# Reading a Nanobody Interface, One Change at a Time

The target is a secreted endonuclease from Legionella; the sequence shown may be only one domain of it. The binder is a nanobody, and residues are numbered sequentially along each chain.

Target sequence: MLRFVVMAWAMFMLNSCAAHDERYYRLNPPELIDVMKACPEKQPRHLSCDELKPVFAEVSQMAYQLQINPQRFGSRILSLQEELGKQQALLEQNPNQPQLAADIEKKQQQLAELLAIVRWLEAPEG

Starting binder sequence: QVQLVESGGGLVQAEGSLRLSCLVSGDIFRSFAMGWYRQAPGKQREFVARIGFFGGKDYADSVRGRFTISKDNSKKTLYLQMGSLQPEDTAVYYCRLRTMETYWGQGTQVTVSS

Folding the sequences together gives this model.
């Protein structure tokens, strides 16, 4: 179950690398930080510095939440994984549920964003 | 403002043991993902060990099985237990903390005599 979610996000991230949209930066905090450090003198190609400011604020808040209460942050990850597993089983039983599919996609994105923060702040490279 | 203070280094004979400590102080968060790095004379700083927010541990191949990283969030202290020390472990050992910024301690010297 967890491996399905991780594999799906990996495929999603590869597609997002070509576009460098808001979703890409939420999943790649180190690159977002580098881009924001160069603002405003150097504008990114597909999004402006002004468009990335709220993304940077949200990513920074998630990093803060992990650092002040890792146990609660970890519980959010586990809860999303559990909820996704239940929803995916329901969608498998009846695939024609567009609202359920949309909710799953939203939760998959939220989960991937939380995991990207953990990966970023634990990485041995600066 | 974050400060890292390493201690526990010193001179030790080969096959000996040392325990390094890193105290995190200043305007700091409750818990951290932290690591140890080392720099031998004439070499670049290299990764030694890290511990994640949820207790996951990772080690450089050269120290795996001999070194143990741990932390005590209540004391805001990171530890490195070093066993079976060899002369090639001689280095200045640095504590590293990563938030949005990267913080380094001043380092503690470990010297392993043959």
């Amino acid at each position: 179950m967890l491996r399905f979610v991780v594999m799906a996000w990996a495929m999603f991230m590869l597609n997002s690398c070509a576009a460098h949209d808001e979703r890409y930066y939420r999943l790649n905090p180190p690159e977002l930080i580098d881009v924001m450090k160069a603002c405003p003198e150097k504008q990114p190609r597909h999004l402006s510095c002004d468009e990335l400011k709220p993304v940077f604020a949200e990513v920074s808040q998630m990093a803060y939440q992990l650092q002040i209460n890792p146990q609660r942050f970890g519980s959010r990850i586990l809860s999303l994984q559990e909820e996704l597993g239940k929803q995916q089983a329901l969608l498998e039983q009846n695939p024609n549920q567009p609202q359920l599919a949309a909710d799953i996609e939203k939760k998959q994105q939220q989960l991937a964003e939380l995991l990207a923060i953990v990966r970023w702040l634990e990485a041995p490279e600066g | 403002q974050v400060q890292l203070v390493e201690s526990g280094g010193g001179l030790v004979q080969a096959e000996g043991s040392l325990r390094l400590s890193c105290l995190v102080s200043g305007d700091i968060f409750r818990s951290f993902a932290m690591g140890w790095y080392r720099q031998a004379p004439g070499k670049q700083r290299e990764f030694v060990a890290r511990i994640g927010f949820f207790g996951g541990k990772d080690y450089a191949d050269s120290v795996r099985g001999r070194f143990t990283i741990s932390k005590d969030n209540s004391k805001k202290t990171l530890y490195l237990q070093m066993g079976s020390l060899q002369p090639e472990d001689t280095a200045v050992y640095y504590c590293r903390l990563r938030t949005m910024e990267t913080y380094w301690g001043q380092g503690t010297q470990v010297t392993v005599s043959s």

Every structure and binding outcome described here comes from a structure prediction model, not from a laboratory measurement.

## 1. S31T with F53W

Does pairing S31T in CDR1 with F53W in CDR2 give this binder better affinity for the target than the starting design, the first running best, has? No, the prediction is much poorer affinity. In the running best, S31 shares a backbone-to-backbone hydrogen bond with target Q67 and rests against P70. F53 lies against L66, Q67, P70, L121 and E122 of the target, and its backbone bonds to E122. With both changes, the model can't place either new residue reliably. Both add bulk where the binder already sits close to the target, which may be the trouble, but the pair can't say which change matters more. The starting design stays.

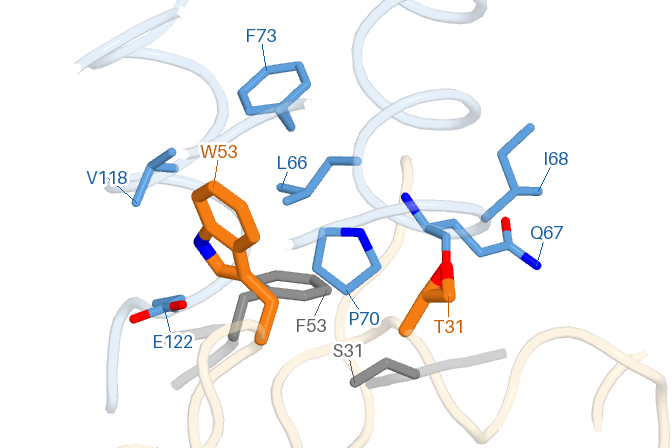
S31T and F53W in close-up, with the old side chains gray, the new ones orange and target residues including Q67, P70 and E122 blue. Only one of the repeated predictions is pictured each time, with dashes for its possible hydrogen bonds; the description keeps to bonds found in a majority of the models.

## 2. E101D

Would E101D, in CDR3, leave the binder binding the target any differently from the running best? Yes, much more weakly, according to the model. This one is a puzzle. E101 has no steady contact with the target, and aspartate keeps the same negative charge on a side chain one carbon shorter. Even so, the model loses its confident placement of the residue. The contacts don't explain so large a drop, and E101 remains.

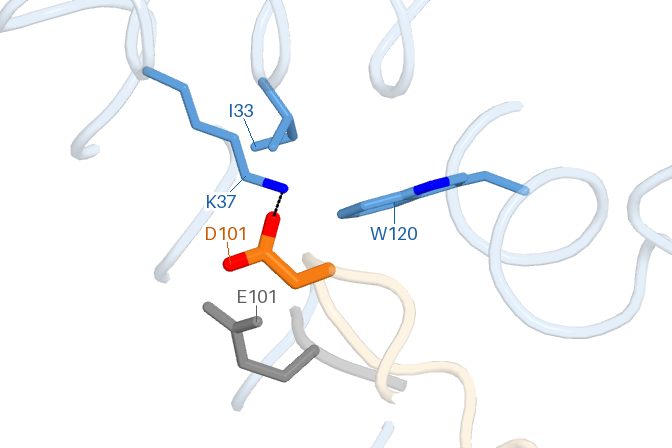
E101D in close-up, near target residues I33, K37 and W120.

## 3. G52A with F54I

Had G52A and F54I been chosen together in CDR2, would the binder have held onto the target more firmly? No, far less firmly, by the model's estimate. G52 only grazes target E122, but F54 is well buried against L66, P70, G74 and V118. Isoleucine is still greasy, yet it lacks phenylalanine's flat aromatic ring, and that may leave this surface poorly covered. Alanine also adds a little bulk at a tight glycine, so the blame can't be assigned. Neither change is kept.

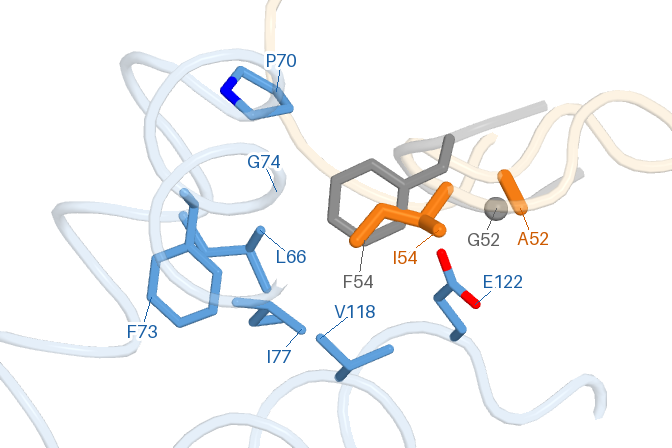
G52A and F54I in close-up, with target residues including L66, P70, G74 and V118.

## 4. F53W with R96N

What's the binding verdict on F53W when it comes with R96N in CDR3? Unfavorable: much weaker binding is predicted. F53 again gives up its place against target L66, Q67, P70, L121 and E122. R96, whose side chain hydrogen-bonds to the backbone of A123 and E125, becomes a shorter, uncharged asparagine. That may cost it the reach to those backbone groups, though tryptophan's extra size at position 53 could matter just as much. The running best is still the starting design.

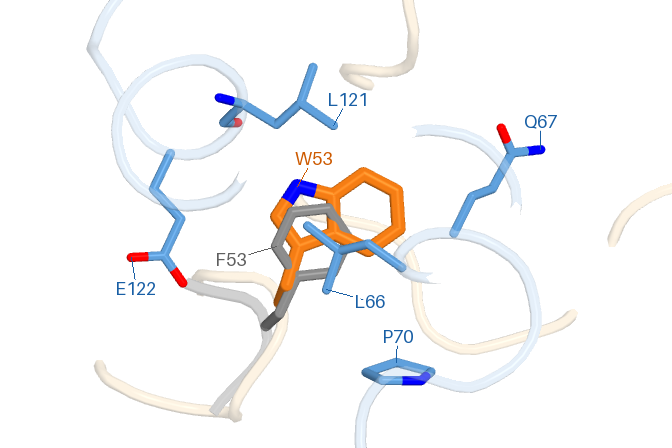
F53W in close-up, with target residues L66, Q67, P70, L121 and E122.

## 5. R98Y

Does R98Y, a single change in CDR3, give better affinity for the target than the running best has? No, the model expects much poorer affinity. R98's side chain hydrogen-bonds to the backbone of target W120 and E125 while lying along W120 and L121. Tyrosine could still stack against greasy neighbors, but it has neither arginine's positive charge nor its length. Losing that long, polar reach is a likely reason for the drop, and because nothing else changes, the loss belongs to this position. R98 stays.

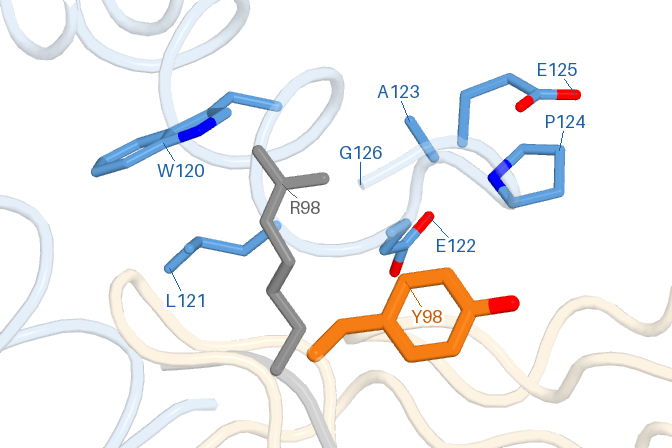
R98Y laid onto the earlier design's pose, with target residues W120 through G126.

## 6. F29W with R98W

Would F29W in CDR1 and R98W in CDR3 leave the binder binding the target any differently? Yes, far more weakly in the prediction. F29 touches target Y64, Q67 and I68, and tryptophan would offer them a larger aromatic surface. At position 98, though, an aromatic ring again replaces the arginine that bonds to the backbone of W120 and E125. The result fits the previous design, where losing that arginine was costly by itself, but F29W may contribute too. Both changes are dropped.

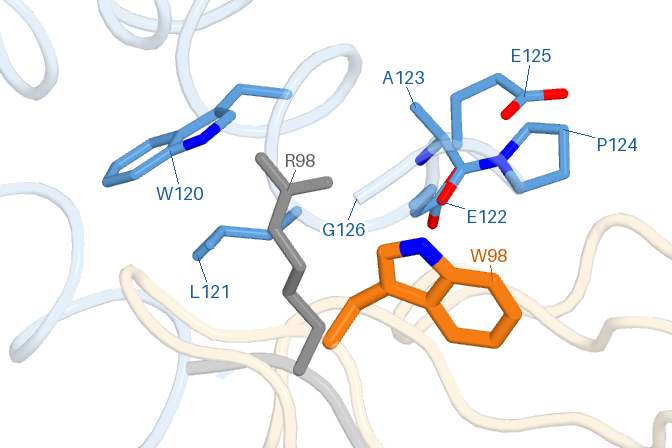
R98W laid onto the earlier design's pose, with target residues W120 through G126.

## 7. F53I with R98P

Had F53I and R98P been chosen, would the binder have held onto the target more firmly? No, the model has it holding on much less firmly. Isoleucine takes away the aromatic ring that F53 lays against target L66, Q67, P70, L121 and E122. Proline, small and uncharged, can't replace R98's bonds to the backbone of W120 and E125. Either loss could plausibly hurt, and the pair doesn't separate them. The starting design is still the one to beat.

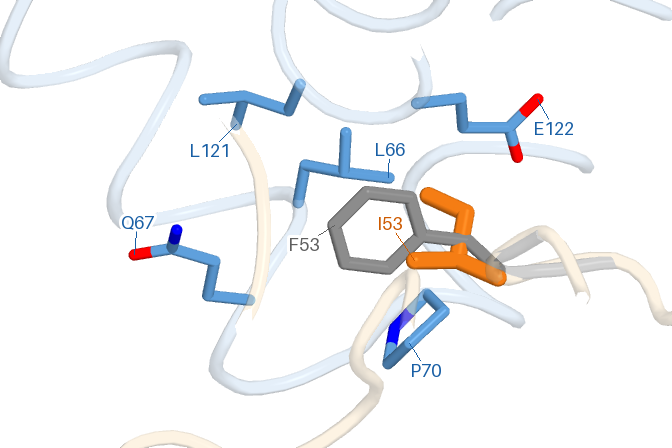
F53I laid onto the earlier design's pose, with target residues L66, Q67, P70, L121 and E122.

## 8. F54W with E101D

What's the binding verdict on F54W in CDR2 together with E101D in CDR3? Favorable: stronger binding is predicted. W54 keeps F54's contacts with target L66, P70, G74 and V118, and its side chain adds a hydrogen bond to the backbone of P70. D101 just grazes K37, while F29 gives up its contact with Y64. Tryptophan pairs a broad aromatic surface with a polar N–H, which may suit this patch. E101D did badly alone, so it isn't a dependable gain by itself, but F54W hasn't been tested without it. Both changes carry forward into a new running best.

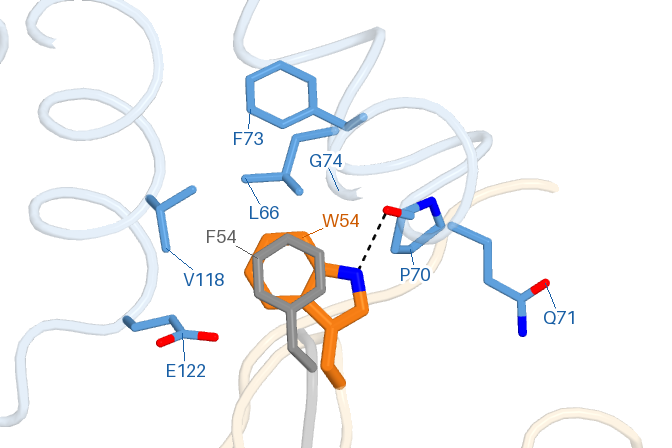
F54W in close-up, with target residues including L66, P70, G74 and V118.

## 9. F29Q with S31P

Does the CDR1 pair F29Q and S31P give better affinity for the target than the new running best has? No, much poorer affinity is predicted. F29 now makes only light contact with target Q67 and I68, so glutamine has little there to lose. S31 holds the backbone bond to Q67 and sits on P70. Proline is rigid and has no backbone N–H, so it may disturb that bond, though F29Q can't be cleared of blame. Both original residues are retained.

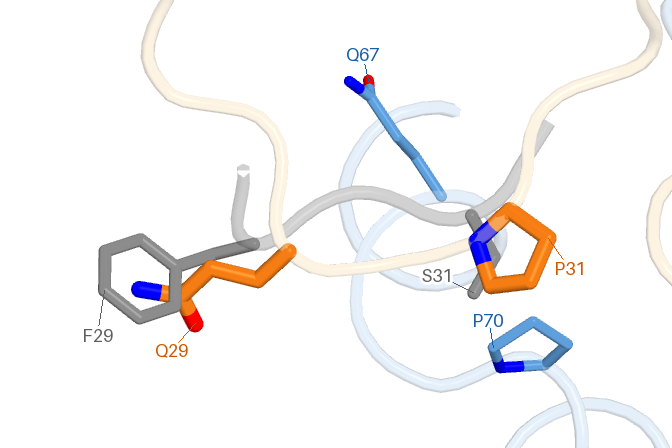
F29Q and S31P in close-up, with target residues Q67 and P70.

## 10. R30M with M100H

Would R30M in CDR1 and M100H in CDR3 leave the binder binding the target any differently? Yes, much more weakly, the model suggests. R30 lies against target Y64 and Q67. M100 fills a greasy spot made by F56, S60 and W120, where histidine is more polar and probably less at home. Still, R30M changes a second contact at the same time, so the cause stays open. The running best is unchanged.

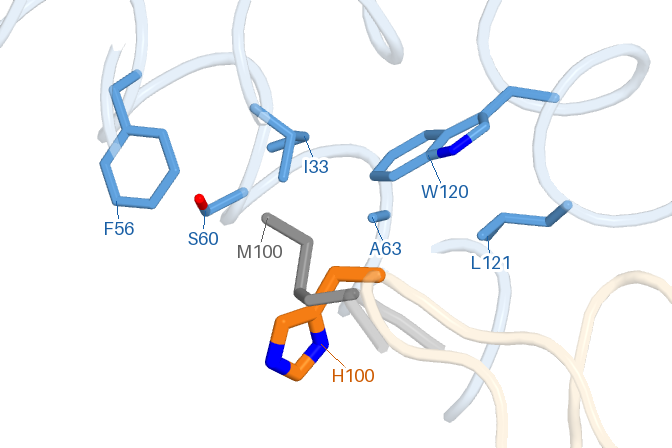
M100H laid onto the earlier design's pose, with target residues including F56, S60 and W120.

## 11. R30L

Had R30L been chosen by itself, would the binder have held onto the target more firmly? No, the computed result is a much looser hold. R30 rests on target Y64 and Q67 without making a charged or hydrogen-bonded contact. Leucine gives up the positive charge but should be able to cover similar greasy surface, so the listed contacts don't account for a fall this large. R30 stays for now.

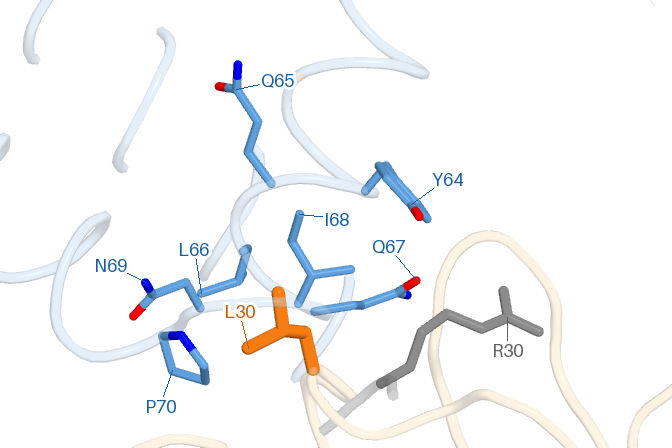
R30L laid onto the earlier design's pose, with target residues including Y64, Q67 and I68.

## 12. S31T with T99V

What's the binding verdict on S31T in CDR1 plus T99V in CDR3? Unfavorable: the model expects much weaker binding. Both residues sit near target Q67: S31 through its backbone bond, with P70 beside it, and T99 through side-chain contact. Valine is about threonine's size but has no hydroxyl, so a less polar fit beside Q67 is one possible cause. The extra bulk of T31 is another. Neither change is adopted.

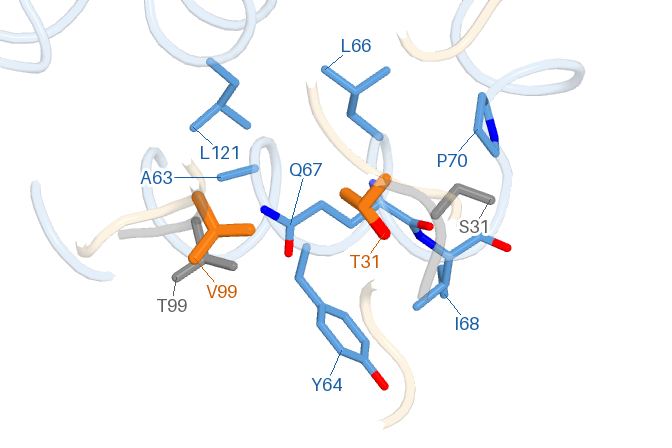
S31T and T99V laid onto the earlier design's pose, with target residues including Q67, I68 and P70.

## 13. W54L with R96F

Does combining W54L in CDR2 with R96F in CDR3 give better affinity for the target than the running best has? No, the model predicts much poorer affinity. W54 covers target L66, P70, G74 and V118 and bonds to the backbone of P70; leucine has no ring and nothing polar to make that bond. R96 bonds to the backbone of A123, P124 and E125, which phenylalanine's side chain can't do. Both losses are plausible causes, and they arrive together. W54 and R96 remain.

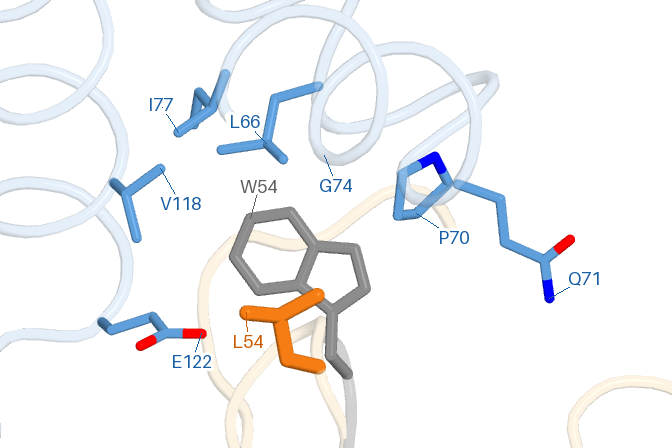
W54L laid onto the earlier design's pose, with target residues including L66, P70, G74 and V118.

## 14. F32Y

Would F32Y, in CDR1, leave the binder binding the target any differently from the running best? Yes, more strongly, according to the prediction. F32 has no steady target contact, and Y32 adds just a light touch on Q67. Meanwhile, R96 loses its bond to the backbone of P124, and R98 loses contact with G126. Tyrosine's hydroxyl may suit the polar side chain of Q67, but so slight a contact doesn't really explain the gain. F32Y joins the running best.

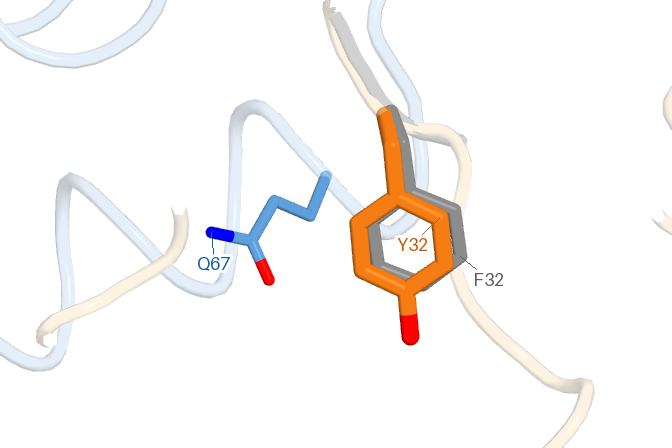
F32Y in close-up, with target residue Q67.

## 15. R30L, now beside Y32

Had R30L been chosen in this updated binder, would it have held onto the target more firmly? No, much less firmly in the model's view, as happened before F32Y was in place. R30 still lies against target Y64 and Q67, and the model again can't settle the leucine. Having tyrosine next door doesn't rescue the change, and the contacts still don't show why. R30 remains.

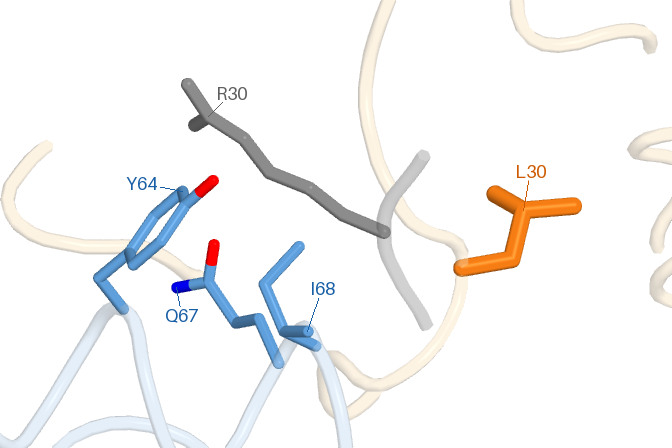
R30L laid onto the earlier design's pose, with target residues Y64, Q67 and I68.

## 16. R30L with R96T

What's the binding verdict on R30L when R96T in CDR3 comes with it? Favorable: the model predicts stronger binding. L30 keeps R30's contacts with target Y64 and Q67 and adds I68, a natural partner for a greasy side chain. T96 gives up the bonds to the backbone of A123 and E125 and just brushes P124. Since R30L fell short twice alone, the gain seems to depend on the combination, and R96T alone is untested. Both changes carry forward.

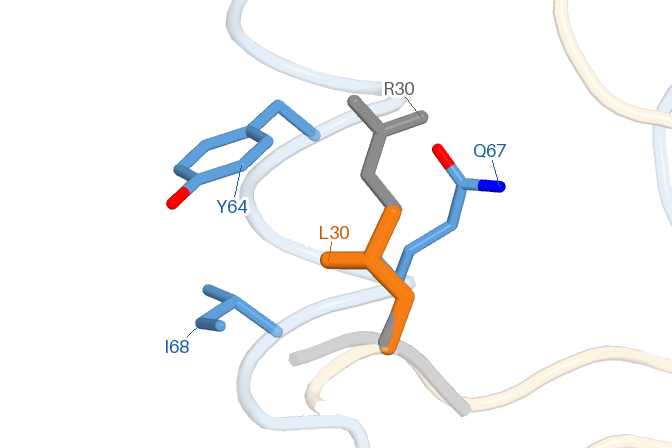
R30L in close-up, with target residues Y64, Q67 and I68.

## 17. L30I with A33I

Does the CDR1 pair L30I and A33I give better affinity for the target than the running best has? No, much poorer affinity is predicted. I30 keeps Q67 but loses Y64 and I68, while I33 still touches E122, as A33 did. Elsewhere, M100 loses F56 and D101 loses its salt bridge with K37. New hydrogen bonds from S31 to the backbone of Q67 and from R50 to the backbone of E122 don't make up for this. Isoleucine's different shape may fit Y64 and I68 less well, but the bulkier I33 could also be shifting the binder. L30 and A33 stay.

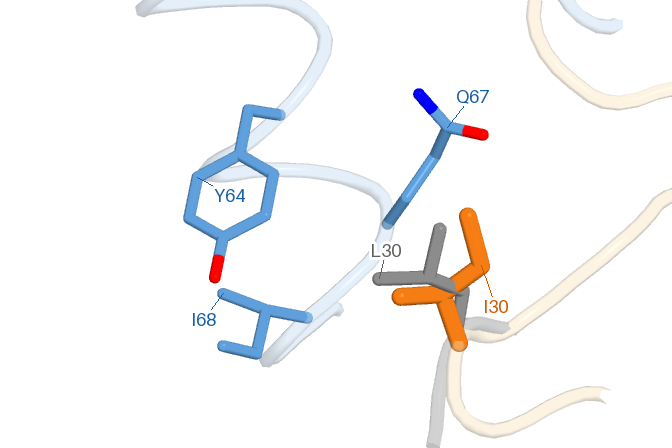
L30I in close-up, with target residues Y64, Q67 and I68.

## 18. T99S

Would T99S, in CDR3, leave the binder binding the target any differently? Yes, much more weakly, the model predicts. T99 has only light contact with target Q67, W120 and L121. Serine keeps the hydroxyl but drops a methyl group, so a small loss of greasy contact is conceivable. It seems a thin explanation for so large an effect. T99 is kept.

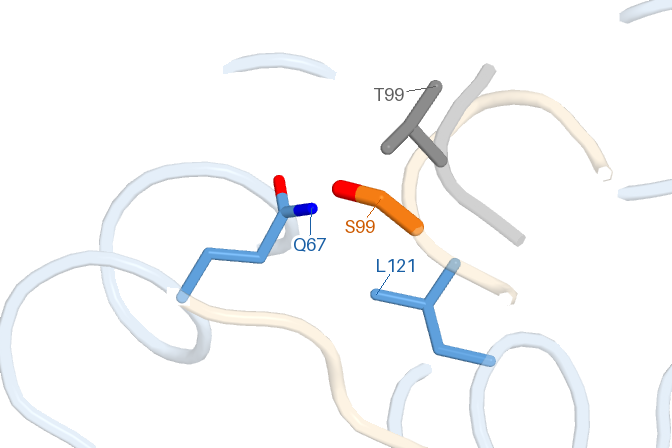
T99S laid onto the earlier design's pose, with target residues Q67 and L121.

## 19. S31N with Y32H

Had S31N and Y32H been chosen in CDR1, would the binder have held onto the target more firmly? No, far less firmly, in the prediction. H32 does gain a hydrogen bond and closer contact with target Q67. But N31 loses the backbone bond to Q67, keeping only P70, and L30 comes away from Y64, Q67 and I68. New contacts from R50 to E122 and from M100 to A63 don't compensate. One added polar bond appears to be worth less than the neighboring contacts lost with it, though the pair leaves the cause shared.

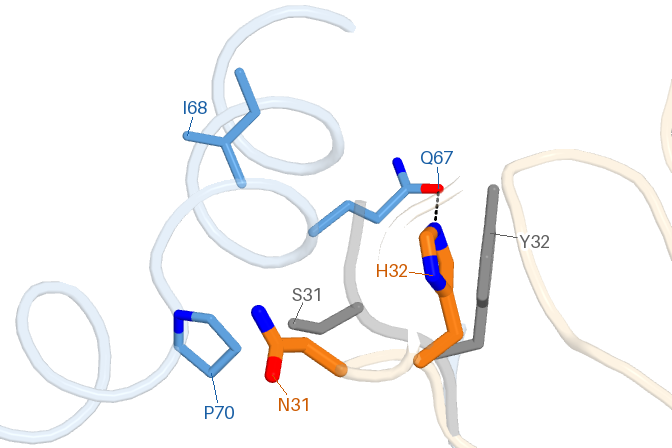
S31N and Y32H in close-up, with target residues Q67, I68 and P70.

## The design that comes out ahead

The best design overall is the one reached with R30L and R96T, which also carries F32Y, F54W and E101D. Its predicted binding is far stronger than the starting design's.

Final binder sequence: QVQLVESGGGLVQAEGSLRLSCLVSGDIFLSYAMGWYRQAPGKQREFVARIGFWGGKDYADSVRGRFTISKDNSKKTLYLQMGSLQPEDTAVYYCTLRTMDTYWGQGTQVTVSS

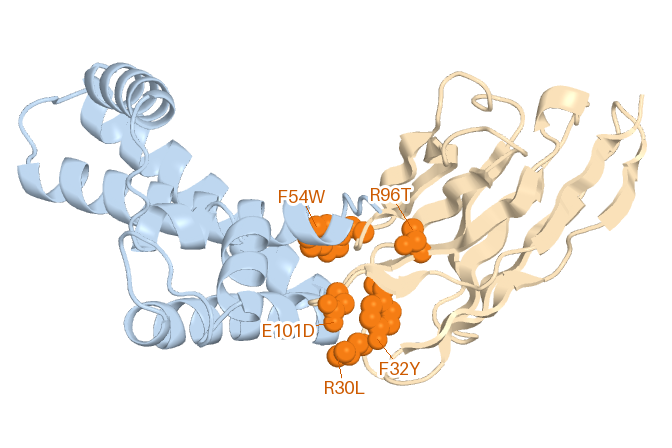
The whole final complex, with the target pale blue, the binder pale orange and the side chains that differ from the start shown as orange spheres.

## What this target wants from a binder

The predictions favor a greasy, partly aromatic surface, held in place by a few polar contacts. In CDR2, position 54 wants a broad aromatic side chain: tryptophan covers target L66, P70, F73, G74 and V118 and bonds to the backbone of P70, while isoleucine and leucine appeared only in losing pairs. Next to it, F53 is best left alone, although its replacements, tryptophan and isoleucine, always came with another change.

In CDR1, leucine at position 30 suits Y64, Q67 and I68, but only alongside R96T. S31 should stay small to keep its backbone bond with Q67; threonine, proline and asparagine all lost there, always in company. A33 sits close to E122, and added bulk there is a risk.

In CDR3, position 98 wants a long, positively charged side chain that can reach the target's backbone around W120 and A123. Tyrosine failed there alone, and tryptophan and proline failed in pairs. M100 suits the greasy pocket of I33, F56 and W120. D101 forms a salt bridge with K37 in the final design, but the same change lost when made alone at the start, so its value seems to depend on its surroundings. T99 is also best kept, for reasons the contacts barely show.

Above all, avoid judging a change by a single new contact, or assuming that it will behave the same way in a different binder.